Researcher: The target is a polyketide cyclase / dehydrase and lipid transport protein from Gammaproteobacteria: MEFFAKTVCRANPQLIQHRVRIENLMSWCATIEAASGRGERGELLLPWGRFRVRREVIQSGVRFSLPGCPNATQWTITADQHLSGVRLHCTLNRTKITPDLRSQLEAFVAEWLAGLESGLQGSPIVRVGCEDAVCLSSFSGMG

The starting minibinder is: MDLWEKMMRMFREGPEAYDRFMDEFYDEIDEDEDAYYYYDYENSEYMREFRRRFDAYYRKYYGE

Structure prediction before any mutation:
């Protein structure tokens, strides 16, 4: 079972890999009530449970997975070098889920999309010499 | 009740007991990173052991 969301935010894969980290997941997704971690491993608290979380850098962005989750829930946040948008893809290894779980996952995806739109429209901060130097395109004067 | 529903019940009704199980399991059993990429995650050794241990723990907690 899969859920997709896409936004037109301008970001490349390197910005996603730099900015989206376990320790800041709750600032990206309001459904995540708490998160803590050591680079590629950590824990997170969701309305439906507390799980260990694993982060993987992938070619186009990042992947998160939840060891011990019976649904094999994982999600990716990806972009391309052409700045055509940012994609969220959430997958479960189940063919049937309860209406409550479906609603929770739909809300999870919606909150991720909202967080990506807000956080990535804030413009990568290359012009101020911050750690976002891999992002190509912060013309904050374009409005 | 399937495994997910049992976990959700315990998380809601006894979060300290849920946390003790999860902490103990994660401390004792190493993650099988490759299992996420295989078709049959539910039948992986990792998830079979999780289910076996959780089902026993659940029965003890609820007096079943």
């Amino acid at each position: 079972m899969e859920f997709f969301a896409k936004t037109v935010c301008r970001a490349n894969p390197q910005l996603i890999q730099h900015r989206v980290r376990i320790e800041n997941l709750m600032s990206w997704c309001a459904t995540i009530e708490a998160a803590s971690g050591r680079g590629e491993r950590g824990e997170l608290l969701l309305p439906w449970g507390r799980f260990r979380v694993r982060r993987e850098v992938i070619q186009s962005g990042v992947r998160f997975s939840l060891p011990g989750c019976p649904n094999a829930t994982q999600w990716t946040i990806t972009a391309d070098q052409h700045l055509s948008g940012v994609r969220l893809h959430c997958t479960l290894n189940r063919t049937k889920i309860t209406p409550d779980l479906r609603s929770q996952l739909e809300a999870f995806v919606a909150e991720w999309l909202a967080g990506l739109e807000s956080g990535l429209q804030g413009s990568p901060i290359v012009r101020v010499g911050c750690e976002d130097a891999v992002c190509l395109s912060s013309f904050s004067g374009m409005g | 009740m399937d495994l997910w529903e049992k976990m959700m019940r315990m998380f809601r009704e006894g979060p300290e007991a849920y946390d003790r199980f999860m902490d103990e399991f994660y401390d004792e059993i190493d993650e099988d990173e490759d299992a996420y990429y295989y078709y049959d995650y539910e039948n992986s050794e990792y998830m079979r052991e999780f289910r076996r241990r959780f089902d026993a723990y659940y029965r003890k907690y609820y007096g079943e």

Modeller: Every structure and binding outcome here is computed, not measured.

Researcher: Would Ile29Val with Lys60Arg be expected to raise or lower binding relative to the starting design?

Modeller: Raise it, most likely, so this variant becomes the incumbent, the best design so far. Binder position 29 lies in a loop and 60 in helix 4. Neither holds a lasting contact with the target before or after, so contacts don't explain the gain.

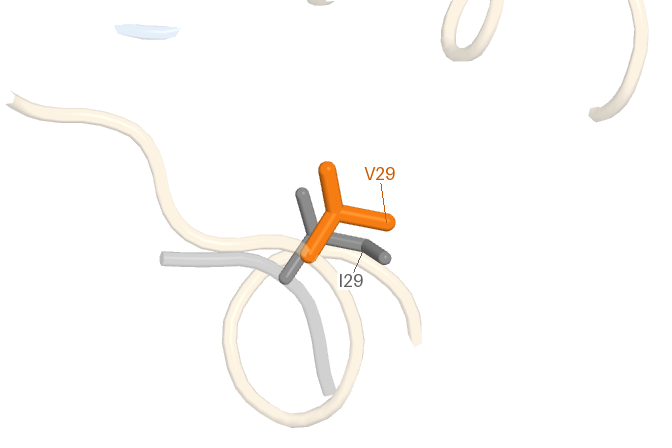
Ile29Val has no target residue near enough to draw; close-ups show old side chains in gray, new ones in orange and target residues in blue. Only one of the repeated predictions is pictured each time, with dashes for its possible hydrogen bonds; the description keeps to bonds found in a majority of the models.

Researcher: Is binding lost with Asp2Ala and Phe11Tyr?

Modeller: Yes, predicted binding declines, and the incumbent stays. Near the binder's N-terminus, Ala2 gives up a marginal contact with the target's Arg94. In helix 1, Tyr11 rests against target Leu45, Pro47, Trp48 and Gly49, just as phenylalanine does. Its hydroxyl may be unwelcome on that nonpolar patch, though either change could be responsible.

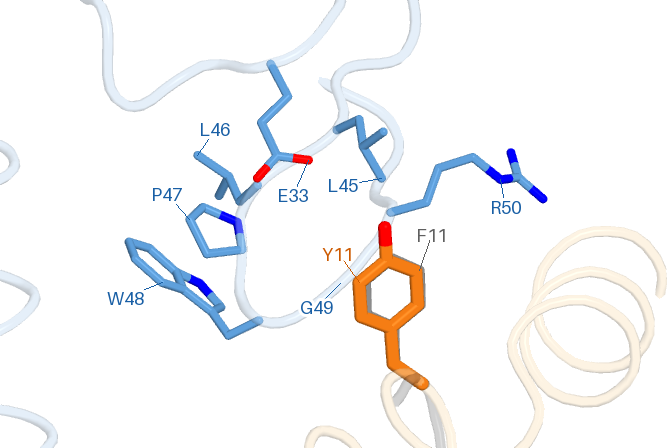
Phe11Tyr beside target Leu45, Pro47, Trp48 and Gly49.

Researcher: Is the variant with Met8Gln and Gly14Asp predicted to be the better binder?

Modeller: Yes, predicted better, and both changes carry forward. In helix 1, Gln8 keeps methionine's packing against the target's Trp48, and its amide adds a hydrogen bond to that residue's backbone. The binder's Met22 also picks up target Phe51. Loop position 14 stays off the target, so the new bond is a plausible explanation, but it isn't isolated.

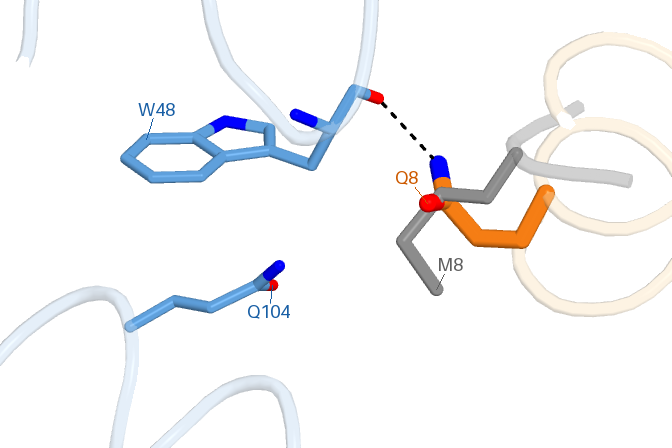
Met8Gln with target Trp48 and Gln104.

Researcher: True or false: Glu31Arg with Tyr36Leu would boost affinity.

Modeller: True, predicted affinity goes up, making this the incumbent. Loop residue 31 leaves the target's Arg41 and Pro67. In helix 3, Leu36 trades tyrosine's hydrogen bonds to the target backbone at Leu66 and Thr73 for packing against Arg54, Ser65 and Pro67. Meanwhile the binder's Asp32 forms salt bridges with target Arg52 and Arg54. That rearrangement may outweigh the lost bonds.

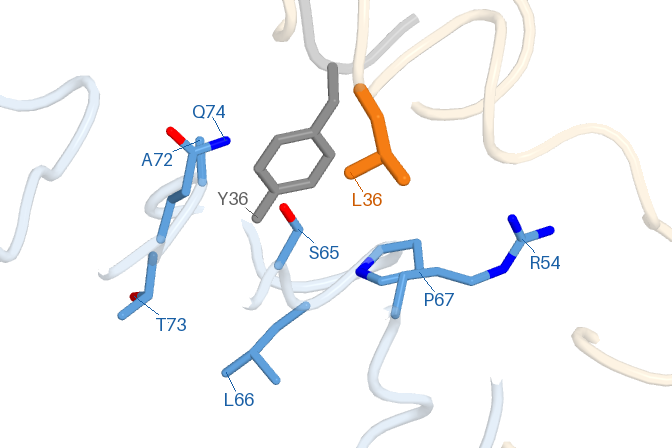
Tyr36Leu among target Arg54, Ser65, Leu66, Pro67 and Thr73.

Researcher: What is the expected affinity change for Phe11Leu with Phe50Ala?

Modeller: A large predicted decrease, so neither is kept. Leu11 still reaches the target's Trp48 but loses Leu45 and Gly49. In helix 4, Ala50 loses the ring's contact with target Gly68, and the binder shifts. Glycine leaves backbone exposed for a flat ring to cover, and these smaller side chains probably leave both patches underfilled.

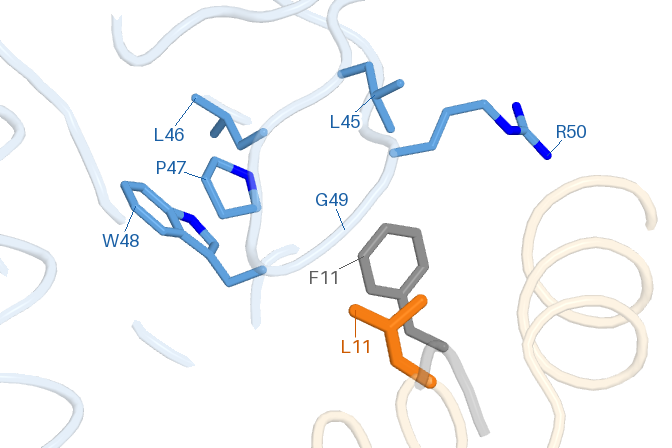
Phe11Leu near target Leu45, Trp48 and Gly49.

Researcher: What is your best estimate: does Leu36Ser with Glu42Asp strengthen, weaken or preserve binding?

Modeller: Weakens it greatly, by this estimate, and the incumbent stands. Ser36 loses leucine's packing and only grazes the target's Arg41. The binder's loop residue Glu42 hydrogen bonds to target Asn93 and pairs with Arg94, whereas the shorter aspartate does neither. Binder Asp32 also loses its bridge to Arg52, so several losses could contribute.

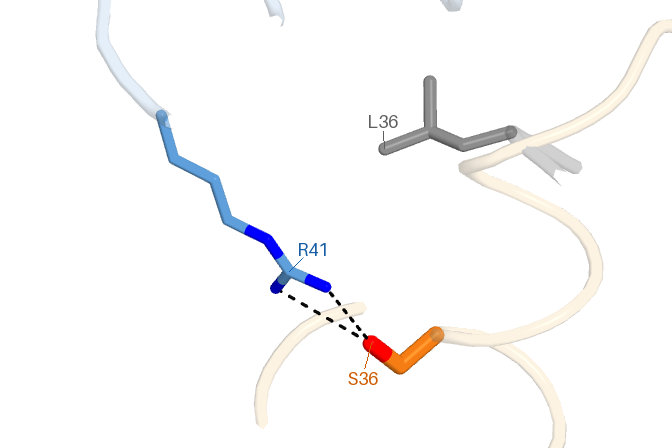
Leu36Ser with target Arg41.

Researcher: Would Phe11Trp with Tyr26Phe be expected to raise or lower binding?

Modeller: Lower it sharply, most likely, so both are dropped. Trp11 keeps the existing packing and adds a hydrogen bond to the target's Pro47 backbone. In helix 2, Phe26 still lies against target Phe51 and Arg52, but lacks the hydroxyl that bonds to the backbone of Arg52 and Pro67. I suspect that loss matters, although tryptophan's bulk could also hurt.

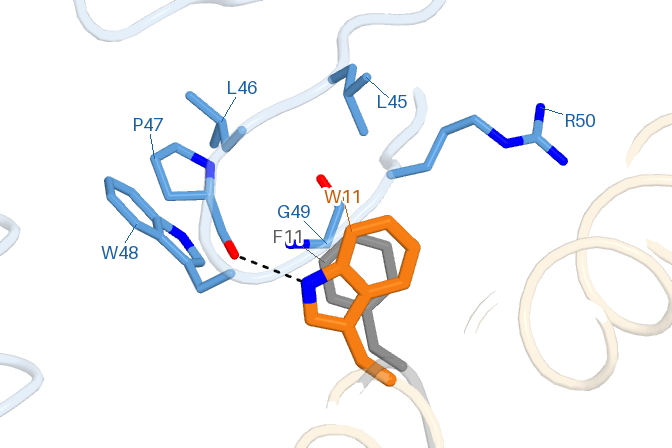
Phe11Trp alongside target Leu45, Pro47, Trp48 and Gly49.

Researcher: Is binding lost with Asp32Glu and Leu36Lys?

Modeller: Yes, predicted binding falls steeply, and the incumbent stays. Both helix 3 positions come away from the target. Glu32 keeps the charge but loses the bridges to target Arg52 and Arg54, suggesting that geometry matters too. Lys36 loses leucine's packing, and its positive charge may be repelled by those arginines.

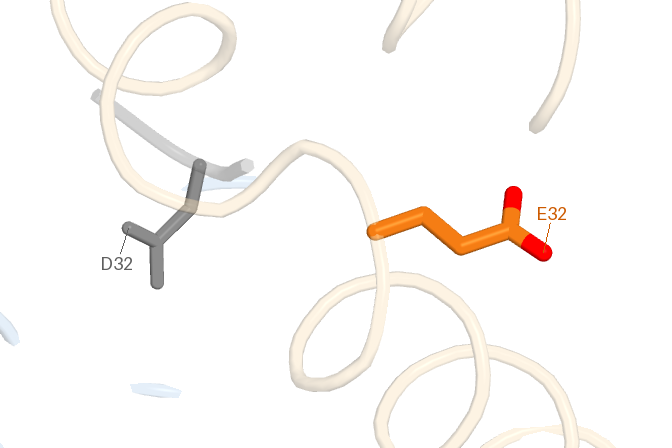
Asp32Glu, with no target residue near enough to draw.

Researcher: Is the variant with Glu33Asp and Tyr46Phe predicted to be the better binder?

Modeller: No, predicted comparable, so it isn't adopted. In helix 3, Asp33 turns a glancing contact with the target's Arg54 into a salt bridge, without evident benefit. In helix 4, Phe46 sits against target Pro67 as tyrosine does, suggesting that the ring is enough there.

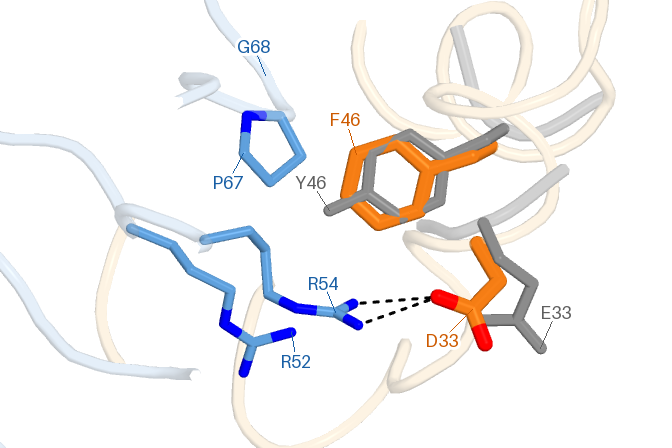
Tyr46Phe and Glu33Asp with target Arg52, Arg54, Pro67 and Gly68.

Researcher: True or false: Tyr26Trp with Met47Thr would boost affinity.

Modeller: False; predicted affinity drops a long way, and neither is kept. Trp26 spreads across the target's Glu43, Arg50, Phe51 and Arg52 but loses tyrosine's hydrogen bonds. In helix 4, the shorter Thr47 hardly reaches target Gly68, which methionine covers. The binder shifts, and extra aromatic surface seems a poor substitute for a well-placed hydroxyl, though threonine may share the blame.

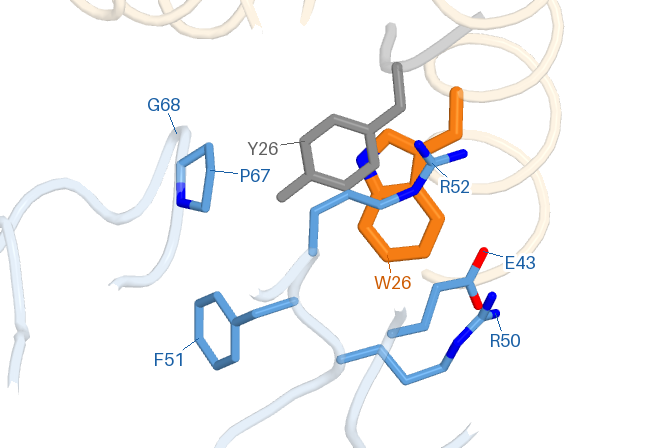
Tyr26Trp among target Glu43, Arg50, Phe51, Arg52 and Pro67.

Researcher: What is the expected affinity change for Asp23Glu with Phe50Tyr?

Modeller: A predicted decrease, leaving the incumbent in place. In helix 2, Glu23 loses aspartate's salt bridge with the target's Arg50, while also escaping the like charge of Glu43. Tyr50 hydrogen bonds to the backbone of target Gly68 and meets Pro70. But the binder shifts, Tyr26 loses target Phe51 and Asp32 loses Arg52, which may cost more than the new bond provides.

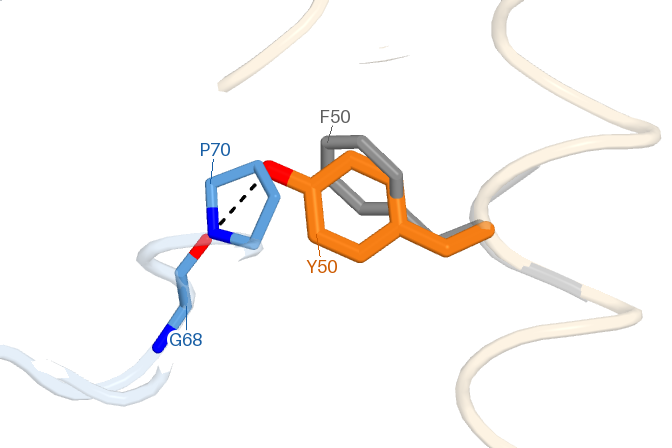
Phe50Tyr with target Gly68 and Pro70.

Researcher: By your estimate, does Arg31Glu with Leu36Ser strengthen, weaken or preserve binding?

Modeller: Preserves it, by this estimate, so the incumbent remains. Ser36 makes no lasting contact, but Glu31 takes over from the binder's Asp32, pairing with target Arg52 and Arg54 and lying against Pro67. Binder Tyr37 also reaches Pro67. Leucine is therefore dispensable in this setting, perhaps because an acid still engages both arginines, unlike in the earlier Ser36 variant.

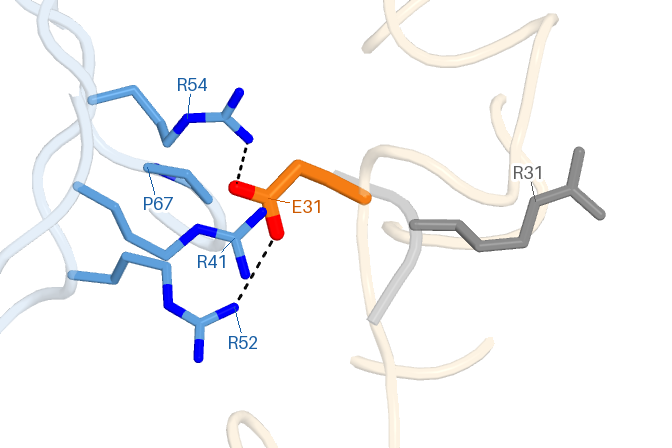
Arg31Glu with target Arg41, Arg52, Arg54 and Pro67.

Researcher: Would Tyr46Gln with Phe50Gly be expected to raise or lower binding?

Modeller: Lower it greatly, most likely, and both are discarded. Helix 4 loses the rings that cover the target's Pro67 and Gly68, and neither replacement keeps contact. Glycine may also loosen the helix. Beside the tolerated Phe46, this suggests that the target loop favors aromatic partners, though the two losses can't be separated.

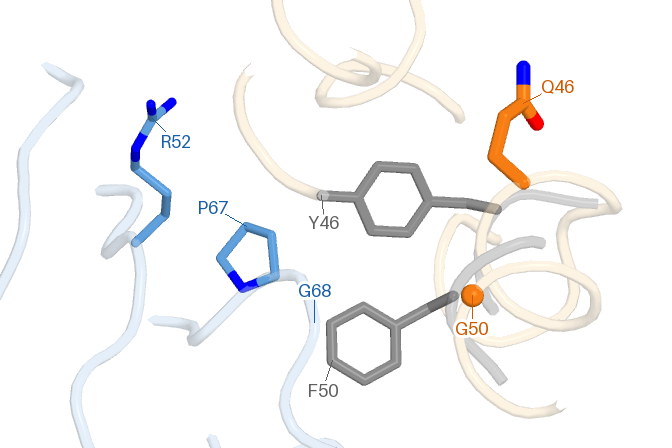
Tyr46Gln and Phe50Gly near target Arg52, Pro67 and Gly68.

Researcher: Is binding lost with Met7Phe and Met47Leu?

Modeller: Yes, predicted binding declines heavily, and the incumbent holds. In helix 1, Phe7 keeps the target's Pro70 and adds Phe51, while Leu47 moves from target Gly68 to Pro70 and Asn93. The binder shifts, and its Gln8 and Tyr26 lose hydrogen bonds to target Trp48 and Arg52, respectively. Flexible methionines may fit here more easily than ringed or branched side chains.

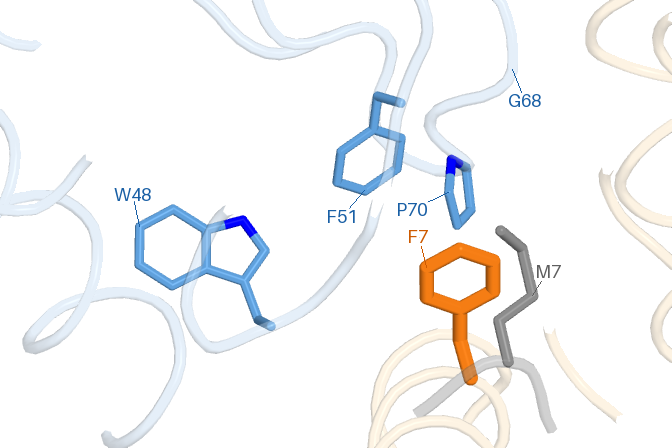
Met7Phe among target Trp48, Phe51, Gly68 and Pro70.

Researcher: Is the variant with Met7Arg and Asp23Glu predicted to be the better binder?

Modeller: No, predicted far worse, so it is set aside. The binder docks differently: Arg7 leaves the target's Pro70 for Glu2, Phe4 and His89, while Glu23 leaves target Arg50 for Thr95. Asp23Glu appears earlier with a milder decline and a different partner, so a charge at the nonpolar Pro70 contact is a reasonable suspect.

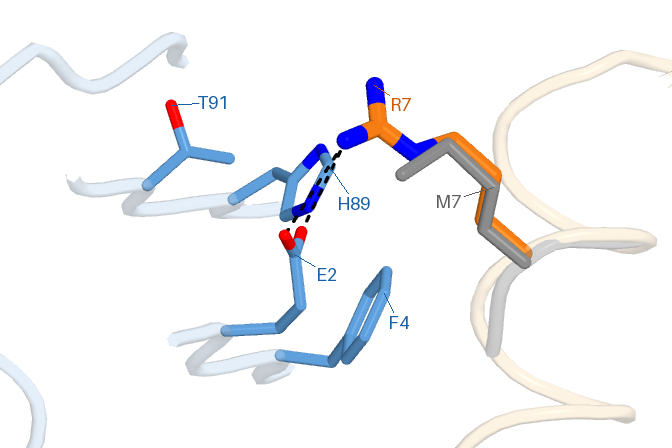
Met7Arg with target Glu2, Phe4, His89 and Thr91.

Researcher: True or false: Leu36Phe with Met47Ile would boost affinity.

Modeller: False; predicted affinity goes far down, and neither is kept. Phe36 loses leucine's contacts, while Ile47 leaves the target's Gly68 and only brushes Cys69, Pro70 and Asn93. Binder Asp32 again loses target Arg52. Both replacements are hydrophobic, so shape is the likelier problem.

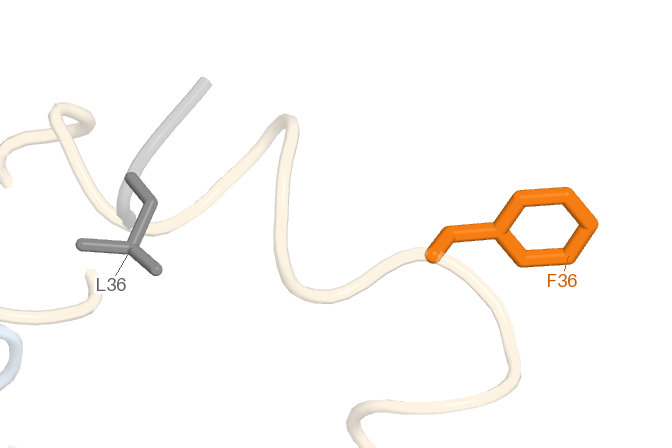
Leu36Phe, with no target residue near enough to draw.

Researcher: Which design is best overall?

Modeller: The incumbent carrying Ile29Val, Lys60Arg, Met8Gln, Gly14Asp, Glu31Arg and Tyr36Leu. It is predicted to bind far better than the start, with a confidently modelled interface.

Its sequence is: MDLWEKMQRMFREDPEAYDRFMDEFYDEVDRDEDALYYYDYENSEYMREFRRRFDAYYRRYYGE

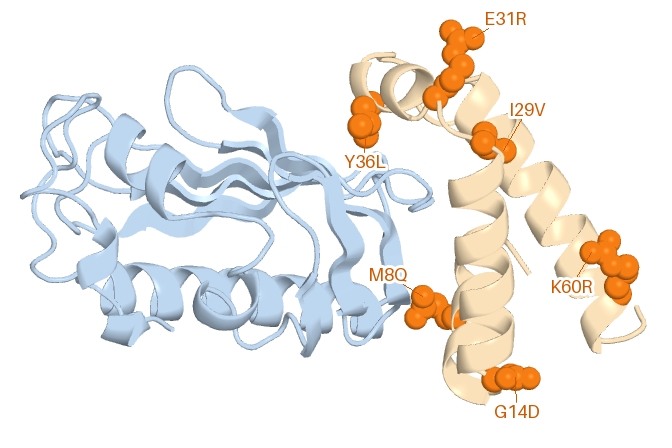
The final complex, with the target pale blue, the binder pale orange and side chains that differ from the start as orange spheres.

Researcher: What does this target want from a binder?

Modeller: The predictions favor nonpolar cover for the target's loops around Trp48 and Pro67 to Pro70. On the binder, that means Phe11, Met7, Met47, Phe50 and either tyrosine or phenylalanine at 46, alongside the unvaried Leu3 and Trp4. They also favor hydrogen bonds to target backbone from Gln8 and Tyr26, with Tyr18 and Tyr41 making similar bonds, though never varied.

The target's arginines call for well-placed acids: binder Asp19 and Asp23 at Arg50, Glu42 at Arg94, and Asp32 or Glu31 at Arg52 and Arg54. Leucine suits binder position 36, though serine is tolerated alongside Glu31.

Since changes come in pairs, individual preferences remain inferences. Still, the predictions argue against removing Tyr26's hydroxyl, shrinking the interface rings, swapping Met7 or Met47 for stiffer side chains, putting positive charge at 7 or 36, or treating aspartate and glutamate as interchangeable in an established salt bridge.